Client: One glutamate stands out on my target, a zinc-containing ferredoxin from Archaea: it sits on a strand, ringed by residues from my antibody Fv's first light-chain loop.

Target sequence: MGIDPDFAKKRQKVGTHAGHDVWGPVEPPTKLGIHGTRVAVDFDICIADGACIEVCPVSVYEWLETPGHPTSNKKADPVRENDCICCLACETACPVQAIKVSPP

Starting Fv: VH: EVQLVQSGAEVKKPGASVKVSCKASGYTFTTYIIHWVRQAPGQGLEWIGGIVTDIGMGVYRRKFQGRVTMTADTSTSTVYMELSSLRSEDTAVYYCARRHAFRGLEVWGQGTLVTVSS VL: DVQVTQSPSSLSASVGDRVTITCRSSQSLLGEYGFQYLSWYLHKPGKAPQLLIYEASKRASGVPDRFSGSGSGTDFTLTISSLQPEDFATYYCMQHPYRPYTFGQGTKVEIK

Co-folded model of the target and the binder:
């Protein structure tokens, strides 16, 4: 399935990373949670496809290395989620639906 | 091999519009943003905007907002840039370029000269 | 807006000379995970611009070893170690994570 669109109602904020929230549970290296709120990436679903990075016109994402994670060794981290213009191109492009963009 | 091939030179009068095409080949068209960059005579390179090809949405430099429209035709793998209300200052060579998120503008079209004169 | 300023705006040099061009950004181009969003281009009249250097210091495919890039954050340098006849051109730096994407004003390298 994809990222739970209601993750913010069901999960707890367990930390921050690169200026964005991390939504639990987190148990490194195999459970990394959901990163970001305005632009949220489920790191436990992300397969490092990279389409989200290439289609984003405002450069929200960078690669974060995640050694030991079962789905991939890197994740598209929403390091500049506050620059998002809510175009939804990244949601459409992600083949595993790991991304949820929340309009303001 | 990745290629961007642009339409030919245009001569226009002030107040008119111009539409320049850029046909992409050699890659999956909808996976990359195409940017437009121009160079007026004696001037440097100037970014105009870019188009998110999979959703057909343009993002424009503020000074061109309201005068520029970028569109994409996925069936022909072609992007278009239309610039309206032309002035003599719009005389330039216009380039399309494929963006790589970390490398910048890797692949460029050959350029299209647009001349605006009375 | 992120401003990118090149120096010098022009220079005259001979074949074999070492040429250095600088680029300064009004804010850091260093990403959260070490990516440097600064690229260098070569532009000759009648031809499309050509990517030379990406991520501040990495040569694009097919670019000769005499071209090198260095610097980080806000201060960047393009070096041509031994200028060749085909290197007489205008060089531009560009920043590309921040809208509007901006080029330096260019550095014209002319034959002395």
């Amino acid at each position: 399935m994809g990222i739970d669109p209601d993750f913010a109602k069901k999960r707890q904020k367990v930390g921050t990373h690169a200026g964005h929230d991390v939504w639990g549970p987190v148990e490194p290296p195999t459970k990394l949670g959901i990163h970001g709120t305005r632009v949220a990436v489920d790191f436990d679903i992300c397969i490092a496809d990279g389409a989200c990075i290439e289609v984003c016109p405002v450069s929200v994402y960078e690669w974060l290395e995640t050694p030991g994670h079962p789905t991939s060794n890197k994740k598209a981290d929403p390091v500049r989620e506050n620059d998002c213009i809510c175009c939804l191109a990244c949601e459409t492009a992600c083949p595993v639906q790991a991304i949820k963009v929340s309009p303001p | 091999e990745v290629q961007l091939v642009q339409s030919g030179a245009e001569v226009k009068k002030p107040g008119a519009s111009v539409k320049v095409s850029c046909k992409a080949s050699g890659y999956t068209f909808t996976t990359y943003i195409i940017h437009w960059v121009r160079q007026a005579p004696g001037q440097g390179l100037e970014w105009i905007g870019g188009i998110v090809t999979d959703i057909g949405m343009g993002v424009y430099r503020r000074k061109f907002q309201g005068r520029v429209t970028m569109t994409a035709d996925t069936s022909t793998s072609t992007v278009y840039m239309e610039l309206s209300s032309l002035r003599s200052e719009d005389t330039a060579v216009y380039y399309c370029a494929r963006r790589h998120a970390f490398r910048g503008l890797e692949v460029w079209g050959q350029g299209t000269l647009v001349t605006v004169s009375s | 807006d992120v401003q990118v300023t090149q120096s010098p705006s022009s220079l005259s040099a001979s074949v074999g000379d070492r040429v250095t061009i600088t680029c300064r950004s009004s804010q850091s181009l260093l990403g959260e995970y070490g990516f440097q969003y600064l690229s260098w281009y070569l532009h000759k009249p009648g031809k499309a611009p050509q990517l030379l250097i990406y991520e501040a210091s990495k040569r694009a495919s097919g670019v000769p070893d005499r071209f090198s890039g260095s610097g980080s954050g806000t201060d960047f340098t393009l070096t041509i170690s031994s200028l060749q006849p085909e290197d007489f051109a205008t060089y531009y730096c560009m920043q590309h994570p921040y809208r509007p994407y901006t080029f330096g004003q260019g550095t014209k390298v002319e034959i002395k």

Consultant: That is target Glu62, numbering sequentially along each chain rather than by an antibody scheme. Every structure and binding verdict here comes from computation, with no experiment behind it.

Client: Real talk, is light-chain p.Tyr37His + p.Tyr98Asp bad news for binding?

Consultant: Yes, predicted binding suffers badly. Light-chain Tyr37 in CDR-L1 hydrogen-bonds to target Glu62 and Arg80, while light-chain Tyr98 in CDR-L3 only grazes that arginine. The variant has no reliable placement, so its contacts are unknown and neither mutation can be singled out.

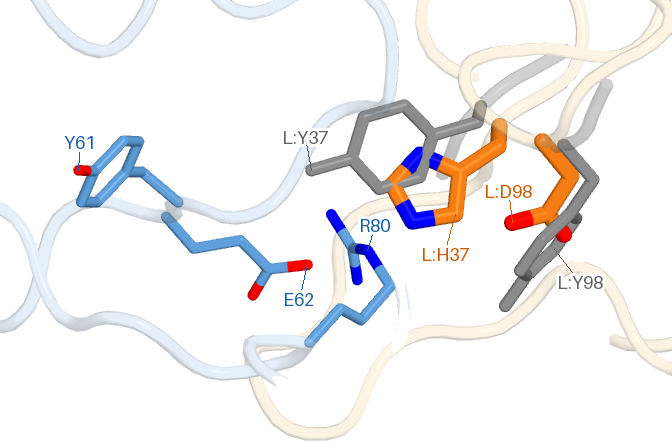
Light-chain p.Tyr37His + p.Tyr98Asp is overlaid on the earlier pose near target Tyr61, Glu62 and Arg80, with old side chains gray, new ones orange and target residues blue. Only one of the repeated predictions is pictured each time, with dashes for its possible hydrogen bonds; only those that persist from model to model count as bonds in the text.

Client: Is light-chain p.Glu32Asn + p.Tyr37Asn a stronger binder than the running best?

Consultant: No, it is predicted to be far weaker, again without a trustworthy pose. Light-chain Glu32 normally rests against target Ala18 and Val79 and bonds to target Glu62 through its backbone. Asparagine could keep a backbone bond but may be too short to replace the tyrosine.

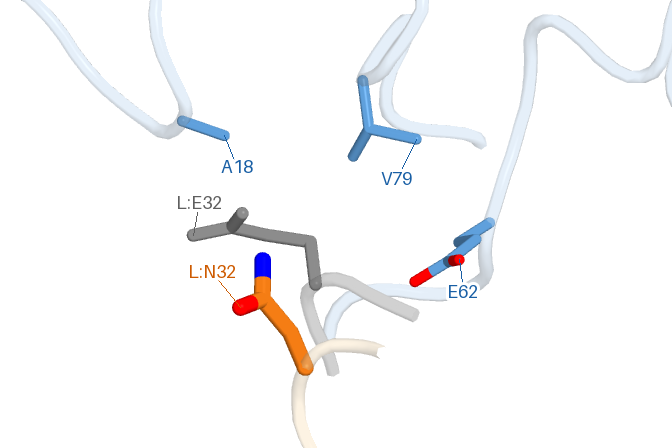
Light-chain p.Glu32Asn is overlaid on the earlier pose beside target Ala18, Glu62 and Val79.

Client: Is heavy-chain p.Asp54Ile predicted to strengthen or weaken binding?

Consultant: It is predicted to strengthen it, and becomes the running best. The CDR-H2 aspartate hardly reaches the target, whereas isoleucine nestles against target Val55, Ala89, Thr92 and Ala93. This largely nonpolar helical patch probably prefers hydrocarbon to a charge that is costly to remove from water.

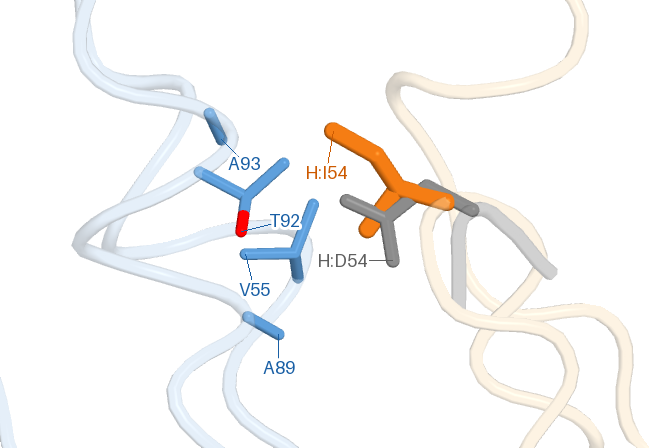
Heavy-chain p.Asp54Ile appears with target Val55, Ala89, Thr92 and Ala93.

Client: What consequence does light-chain p.Tyr33Ser + p.Tyr37Ser have?

Consultant: Modelled binding becomes much weaker. Light-chain Tyr33 hydrogen-bonds to target His17 and Asp77 and lies against target Leu64 and Val79; its serine replacement bonds only to target Glu62. Light-chain Ser37 makes no lasting contact, and light-chain Phe35 loses its packing. Small hydroxyl side chains apparently lack the rings' reach.

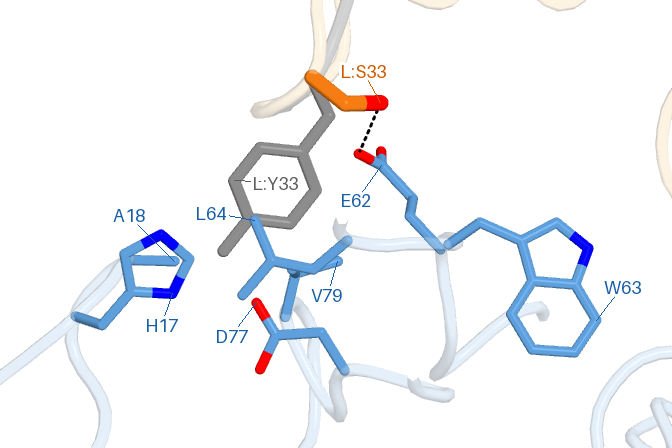
Light-chain p.Tyr33Ser appears with target His17, Glu62, Leu64, Asp77 and Val79.

Client: Should I expect light-chain p.Gly31Asp to keep, gain or lose binding?

Consultant: Expect a large loss. This CDR-L1 glycine skims target Glu62 and Arg80, and the variant cannot be placed reliably. Crowding, an altered loop shape or repulsion from that glutamate could be responsible.

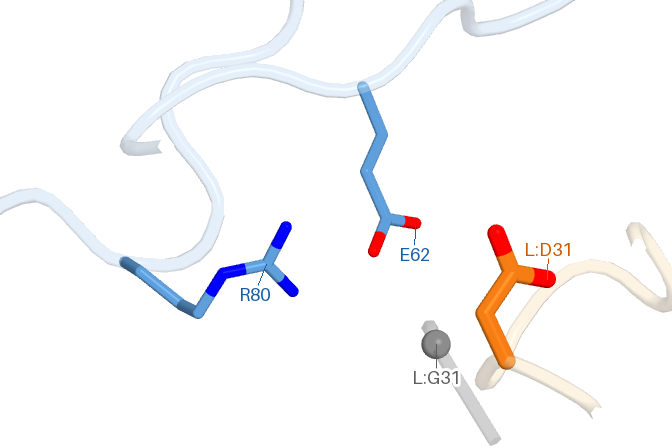
Light-chain p.Gly31Asp appears with target Glu62 and Arg80.

Client: Is heavy-chain p.Ile33Gln + light-chain p.Phe35Tyr bad news?

Consultant: No, good news: predicted binding rises, and both carry forward. In CDR-H1, isoleucine's packing against target Val55 and Pro57 gives way to glutamine's hydrogen bonds with the backbone of target Glu54, Val55 and Cys56. Light-chain Tyr35 still touches target Glu62 but leaves target Trp63. An amide suits exposed backbone, though either mutation could supply the gain.

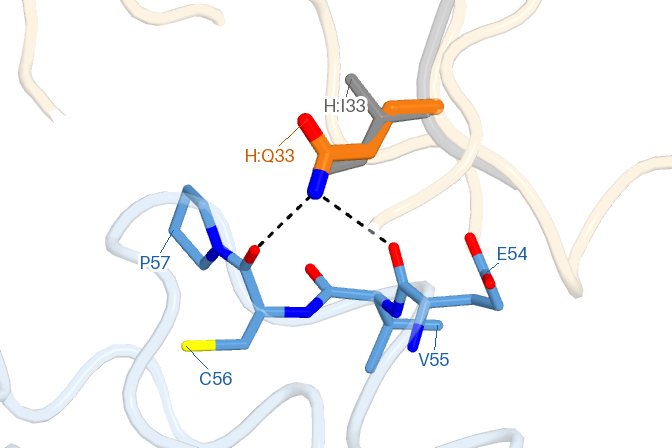
Heavy-chain p.Ile33Gln appears with target Glu54, Val55, Cys56 and Pro57.

Client: Does heavy-chain p.Gln33Met + p.Phe102Trp bind more strongly than the running best?

Consultant: No, it is computed to be weaker. Methionine trades the backbone bonds for contact with target Pro57. In CDR-H3, tryptophan meets target Ile53, Glu62 and Trp63 just as phenylalanine does. This round alone cannot separate lost bonds from added bulk.

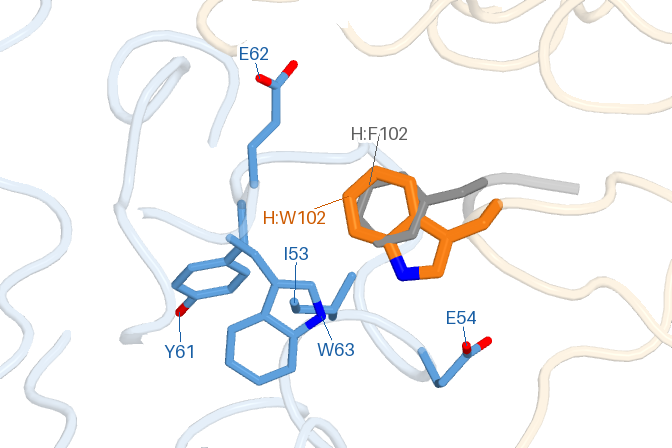
Heavy-chain p.Phe102Trp appears with target Ile53, Glu62 and Trp63.

Client: Would heavy-chain p.Met57Ile + light-chain p.Glu32Leu strengthen or weaken binding?

Consultant: It is predicted to weaken it. The CDR-H2 methionine leans on target Cys87, which the shorter isoleucine scarcely reaches, and heavy-chain Ile54 loses target Ala89. Light-chain Leu32 preserves the glutamate's contacts, so suspicion falls on the heavy-chain mutation, without proof.

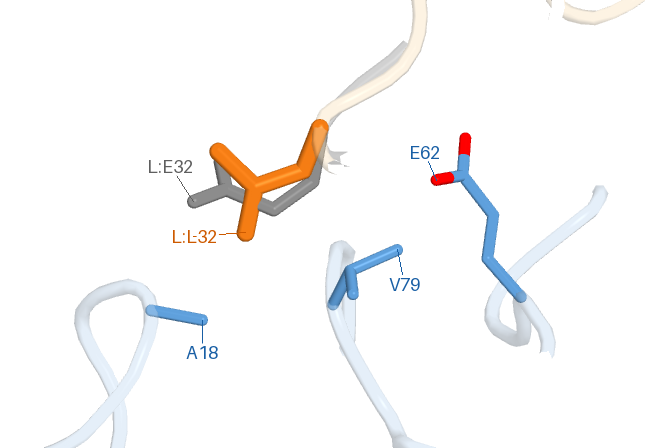
Light-chain p.Glu32Leu appears with target Ala18, Glu62 and Val79.

Client: What does heavy-chain p.Gln33Leu + light-chain p.Glu32Trp do to binding?

Consultant: Predicted binding is about unchanged, so the running best stays. Leucine replaces glutamine's hydrogen bonds with packing against target Val55 and Pro57. Tryptophan keeps the contacts with target Ala18 and Val79, plus the backbone bond to target Glu62, which needs no particular side chain. Both may be tolerated, or their effects may cancel.

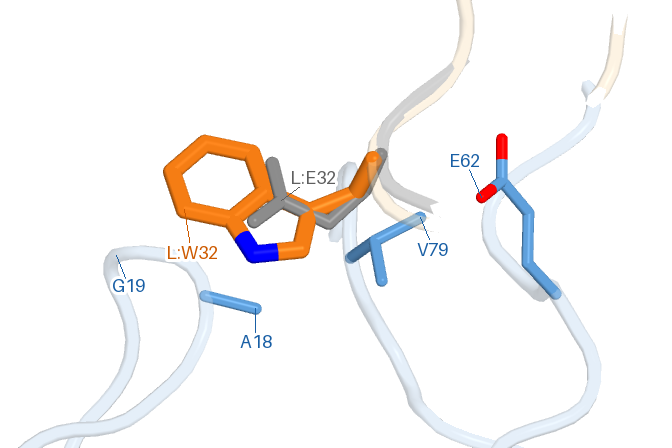
Light-chain p.Glu32Trp appears with target Ala18, Gly19, Glu62 and Val79.

Client: Is heavy-chain p.Ile54Leu expected to keep, gain or lose binding?

Consultant: It is expected to keep it, and isoleucine stays. Leucine touches target Thr92 and Ala93 but gives up target Val55 and Ala89, while heavy-chain Val59 picks up target Pro57. Nonpolar character seems to matter more here than exact branching.

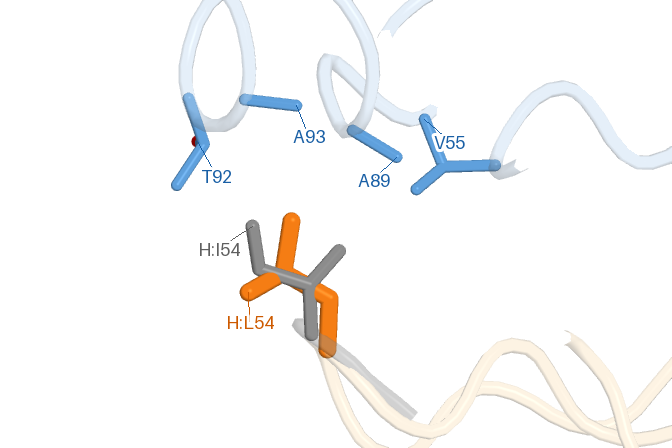
Heavy-chain p.Ile54Leu appears with target Val55, Ala89, Thr92 and Ala93.

Client: Frankly, does heavy-chain p.Tyr32Phe + light-chain p.Tyr33Val hurt?

Consultant: Yes, modelled binding suffers greatly. Heavy-chain Phe32 in CDR-H1 retains the contact with target Glu54. Light-chain Val33 engages only target Glu62, abandoning the bonds to target His17 and Asp77 and the broad surface the ring covers. That loss is the likelier cause.

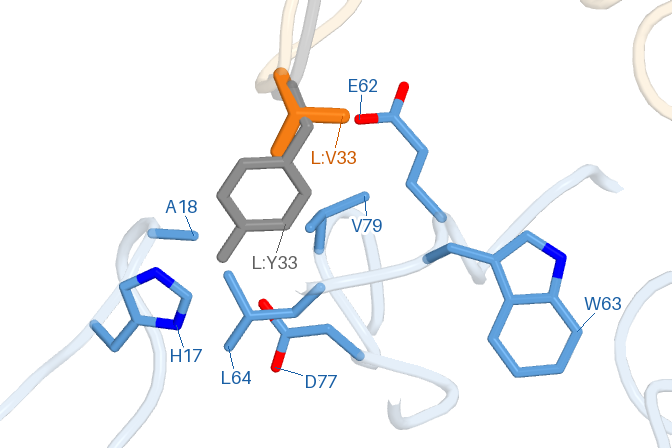
Light-chain p.Tyr33Val appears with target His17, Glu62, Trp63, Leu64, Asp77 and Val79.

Client: Is heavy-chain p.Gln33Met alone stronger than the running best?

Consultant: No, it is predicted to be equivalent, and glutamine stays. The backbone bonds disappear, but methionine and heavy-chain Val59 both meet target Pro57, perhaps compensating. This points to heavy-chain Trp102 as the liability in the earlier pair, although its contacts do not show why.

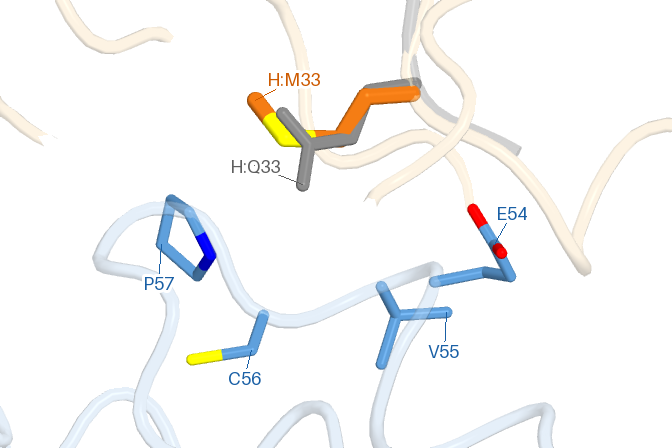
Heavy-chain p.Gln33Met appears with target Glu54, Val55, Cys56 and Pro57.

Client: Does light-chain p.Gly31Ser + p.Pro97Arg strengthen or weaken binding?

Consultant: Neither; predicted binding stays about the same, and the pair is not kept. Both original residues make only glancing contact. Serine adds a hydrogen bond to target Glu62 as light-chain Glu32 loses its own, and the CDR-L3 arginine puts positive charge near target Arg80. Gains and penalties may balance.

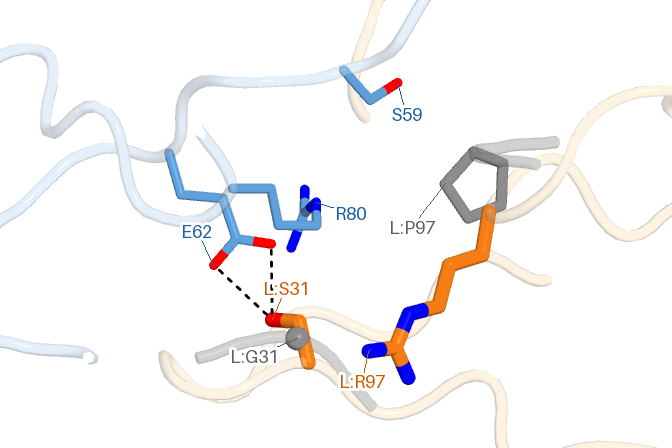
Light-chain p.Gly31Ser + p.Pro97Arg appears with target Ser59, Glu62 and Arg80.

Client: What follows from heavy-chain p.Ala101Ser + light-chain p.Gly31Ala?

Consultant: Computed binding becomes far weaker. The CDR-H3 serine keeps alanine's contacts with target Ile53 and Glu54 and adds a hydrogen bond to the latter, while light-chain Ala31 remains peripheral. However, heavy-chain Phe102 loses target Ile53 and Glu62, and heavy-chain Ile54 loses target Ala89. Disturbed packing plausibly outweighs the new bond.

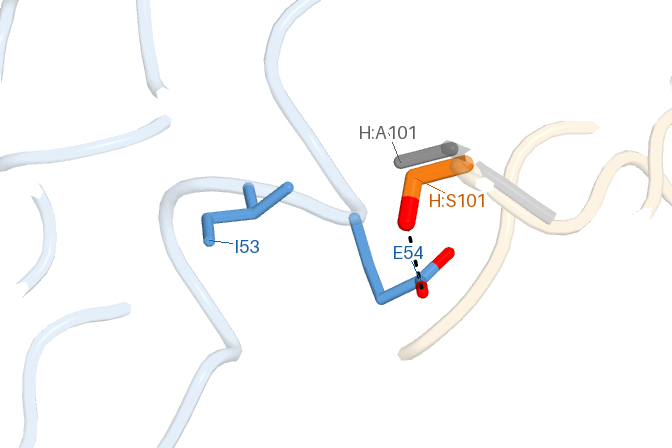
Heavy-chain p.Ala101Ser appears with target Ile53 and Glu54.

Client: Would heavy-chain p.Thr31Tyr + light-chain p.Pro97Leu keep, gain or lose binding?

Consultant: It is expected to gain, and both join the running best. The CDR-H1 threonine only brushes the target, whereas tyrosine bonds to the backbone of target Asp49 and Ala51 and covers target Gly50, Ala51 and Glu54. Leucine settles against target Arg80 without adding charge. Both reach new surface, so either may contribute.

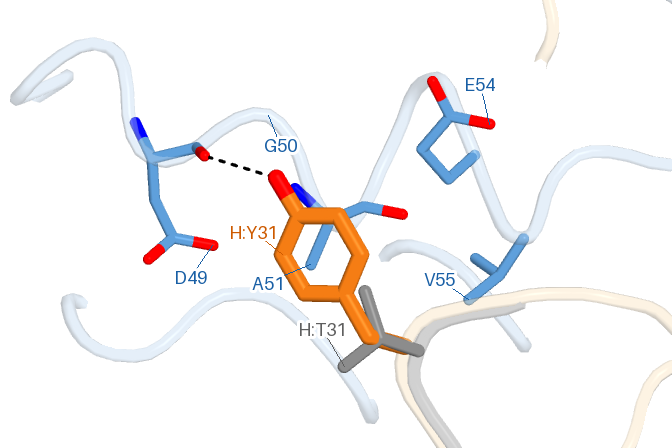
Heavy-chain p.Thr31Tyr appears with target Asp49, Gly50, Ala51, Glu54 and Val55.

Client: Is heavy-chain p.Ala101Ser + light-chain p.Tyr33Phe bad news?

Consultant: Yes, predicted binding drops steeply, leaving no dependable pose. Phenylalanine lacks the hydroxyl that bonds to target His17 and Asp77. But the serine, replacing an alanine against target Ile53, also features in another large loss, so the hydroxyl cannot take sole blame.

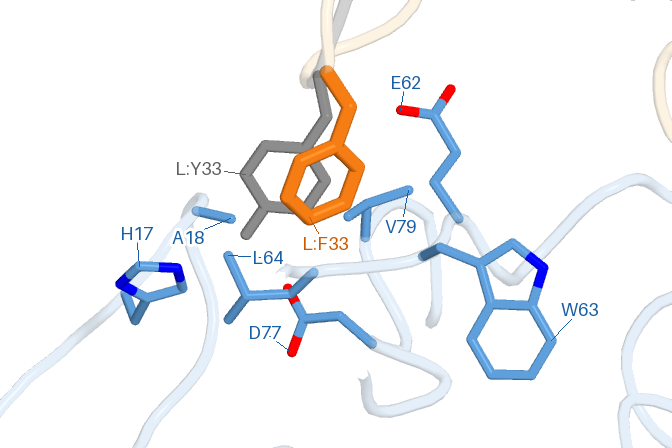
Light-chain p.Tyr33Phe is overlaid on the earlier pose near target His17, Glu62, Leu64 and Asp77.

Client: Is heavy-chain p.Arg99Asp a stronger binder than the running best?

Consultant: No, it is modelled as far weaker. This CDR-H3 arginine forms a salt bridge with target Glu54 and bonds to the backbone of target Glu54 and Cys56. Aspartate loses these, making a backbone bond to target Asn73 instead, and heavy-chain Tyr31 loses contacts too. A short acid probably cannot serve a site rich in hydrogen-bond acceptors.

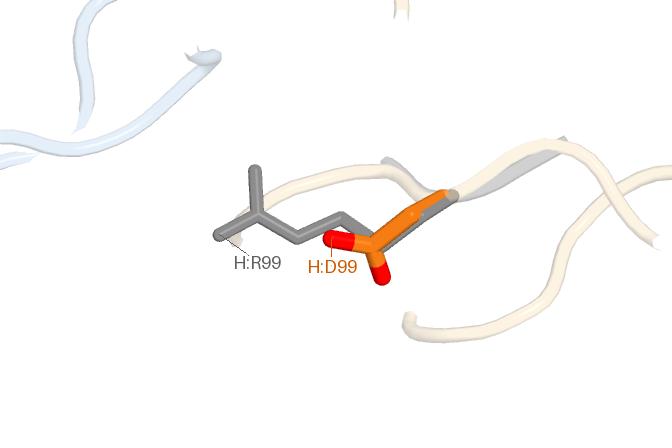
Heavy-chain p.Arg99Asp appears with the old binder laid onto the new pose and no target residue near enough to draw.

Client: Which design comes out best overall?

Consultant: The one carrying heavy-chain p.Thr31Tyr + p.Ile33Gln + p.Asp54Ile and light-chain p.Phe35Tyr + p.Pro97Leu. It is predicted to bind far better than the start, with a confidently modelled interface.

Its sequence: VH: EVQLVQSGAEVKKPGASVKVSCKASGYTFTYYQIHWVRQAPGQGLEWIGGIVTIIGMGVYRRKFQGRVTMTADTSTSTVYMELSSLRSEDTAVYYCARRHAFRGLEVWGQGTLVTVSS VL: DVQVTQSPSSLSASVGDRVTITCRSSQSLLGEYGYQYLSWYLHKPGKAPQLLIYEASKRASGVPDRFSGSGSGTDFTLTISSLQPEDFATYYCMQHLYRPYTFGQGTKVEIK

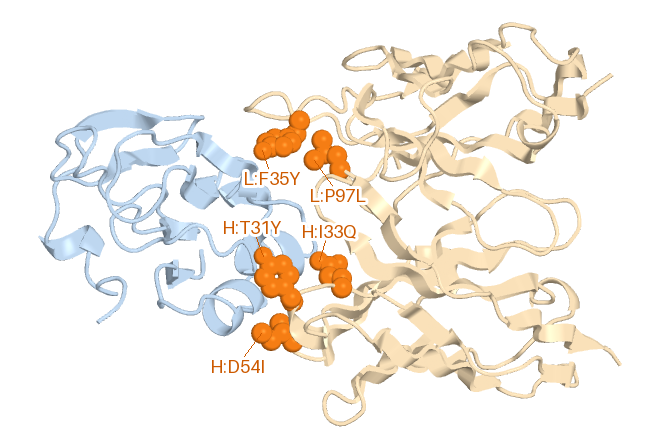
The whole complex shows the target in pale blue and the binder in pale orange, with side chains that differ from the start as orange spheres.

Client: So what does this target want from a binder?

Consultant: On the light chain, the predictions favor tyrosines at 33 and 37, the first reaching target His17 and Asp77, the second target Glu62 and Arg80. Light-chain Tyr35 and Leu97 fit alongside, though each is supported only as part of a pair, and light-chain position 32 seems more permissive.

On the heavy chain, they favor Arg99 against target Glu54 and isoleucine or leucine at 54 against the nonpolar helical patch. Paired mutations also support heavy-chain Tyr31 for reaching backbone, and heavy-chain Met57, Ala101 and Phe102 for packing. Heavy-chain position 33 accepts either glutamine's hydrogen bonds or methionine's nonpolar contact.

They argue against shrinking those light-chain tyrosines, placing aspartate at light-chain 31 or heavy-chain 54 or 99, and accepting an extra hydrogen bond at the expense of surrounding packing.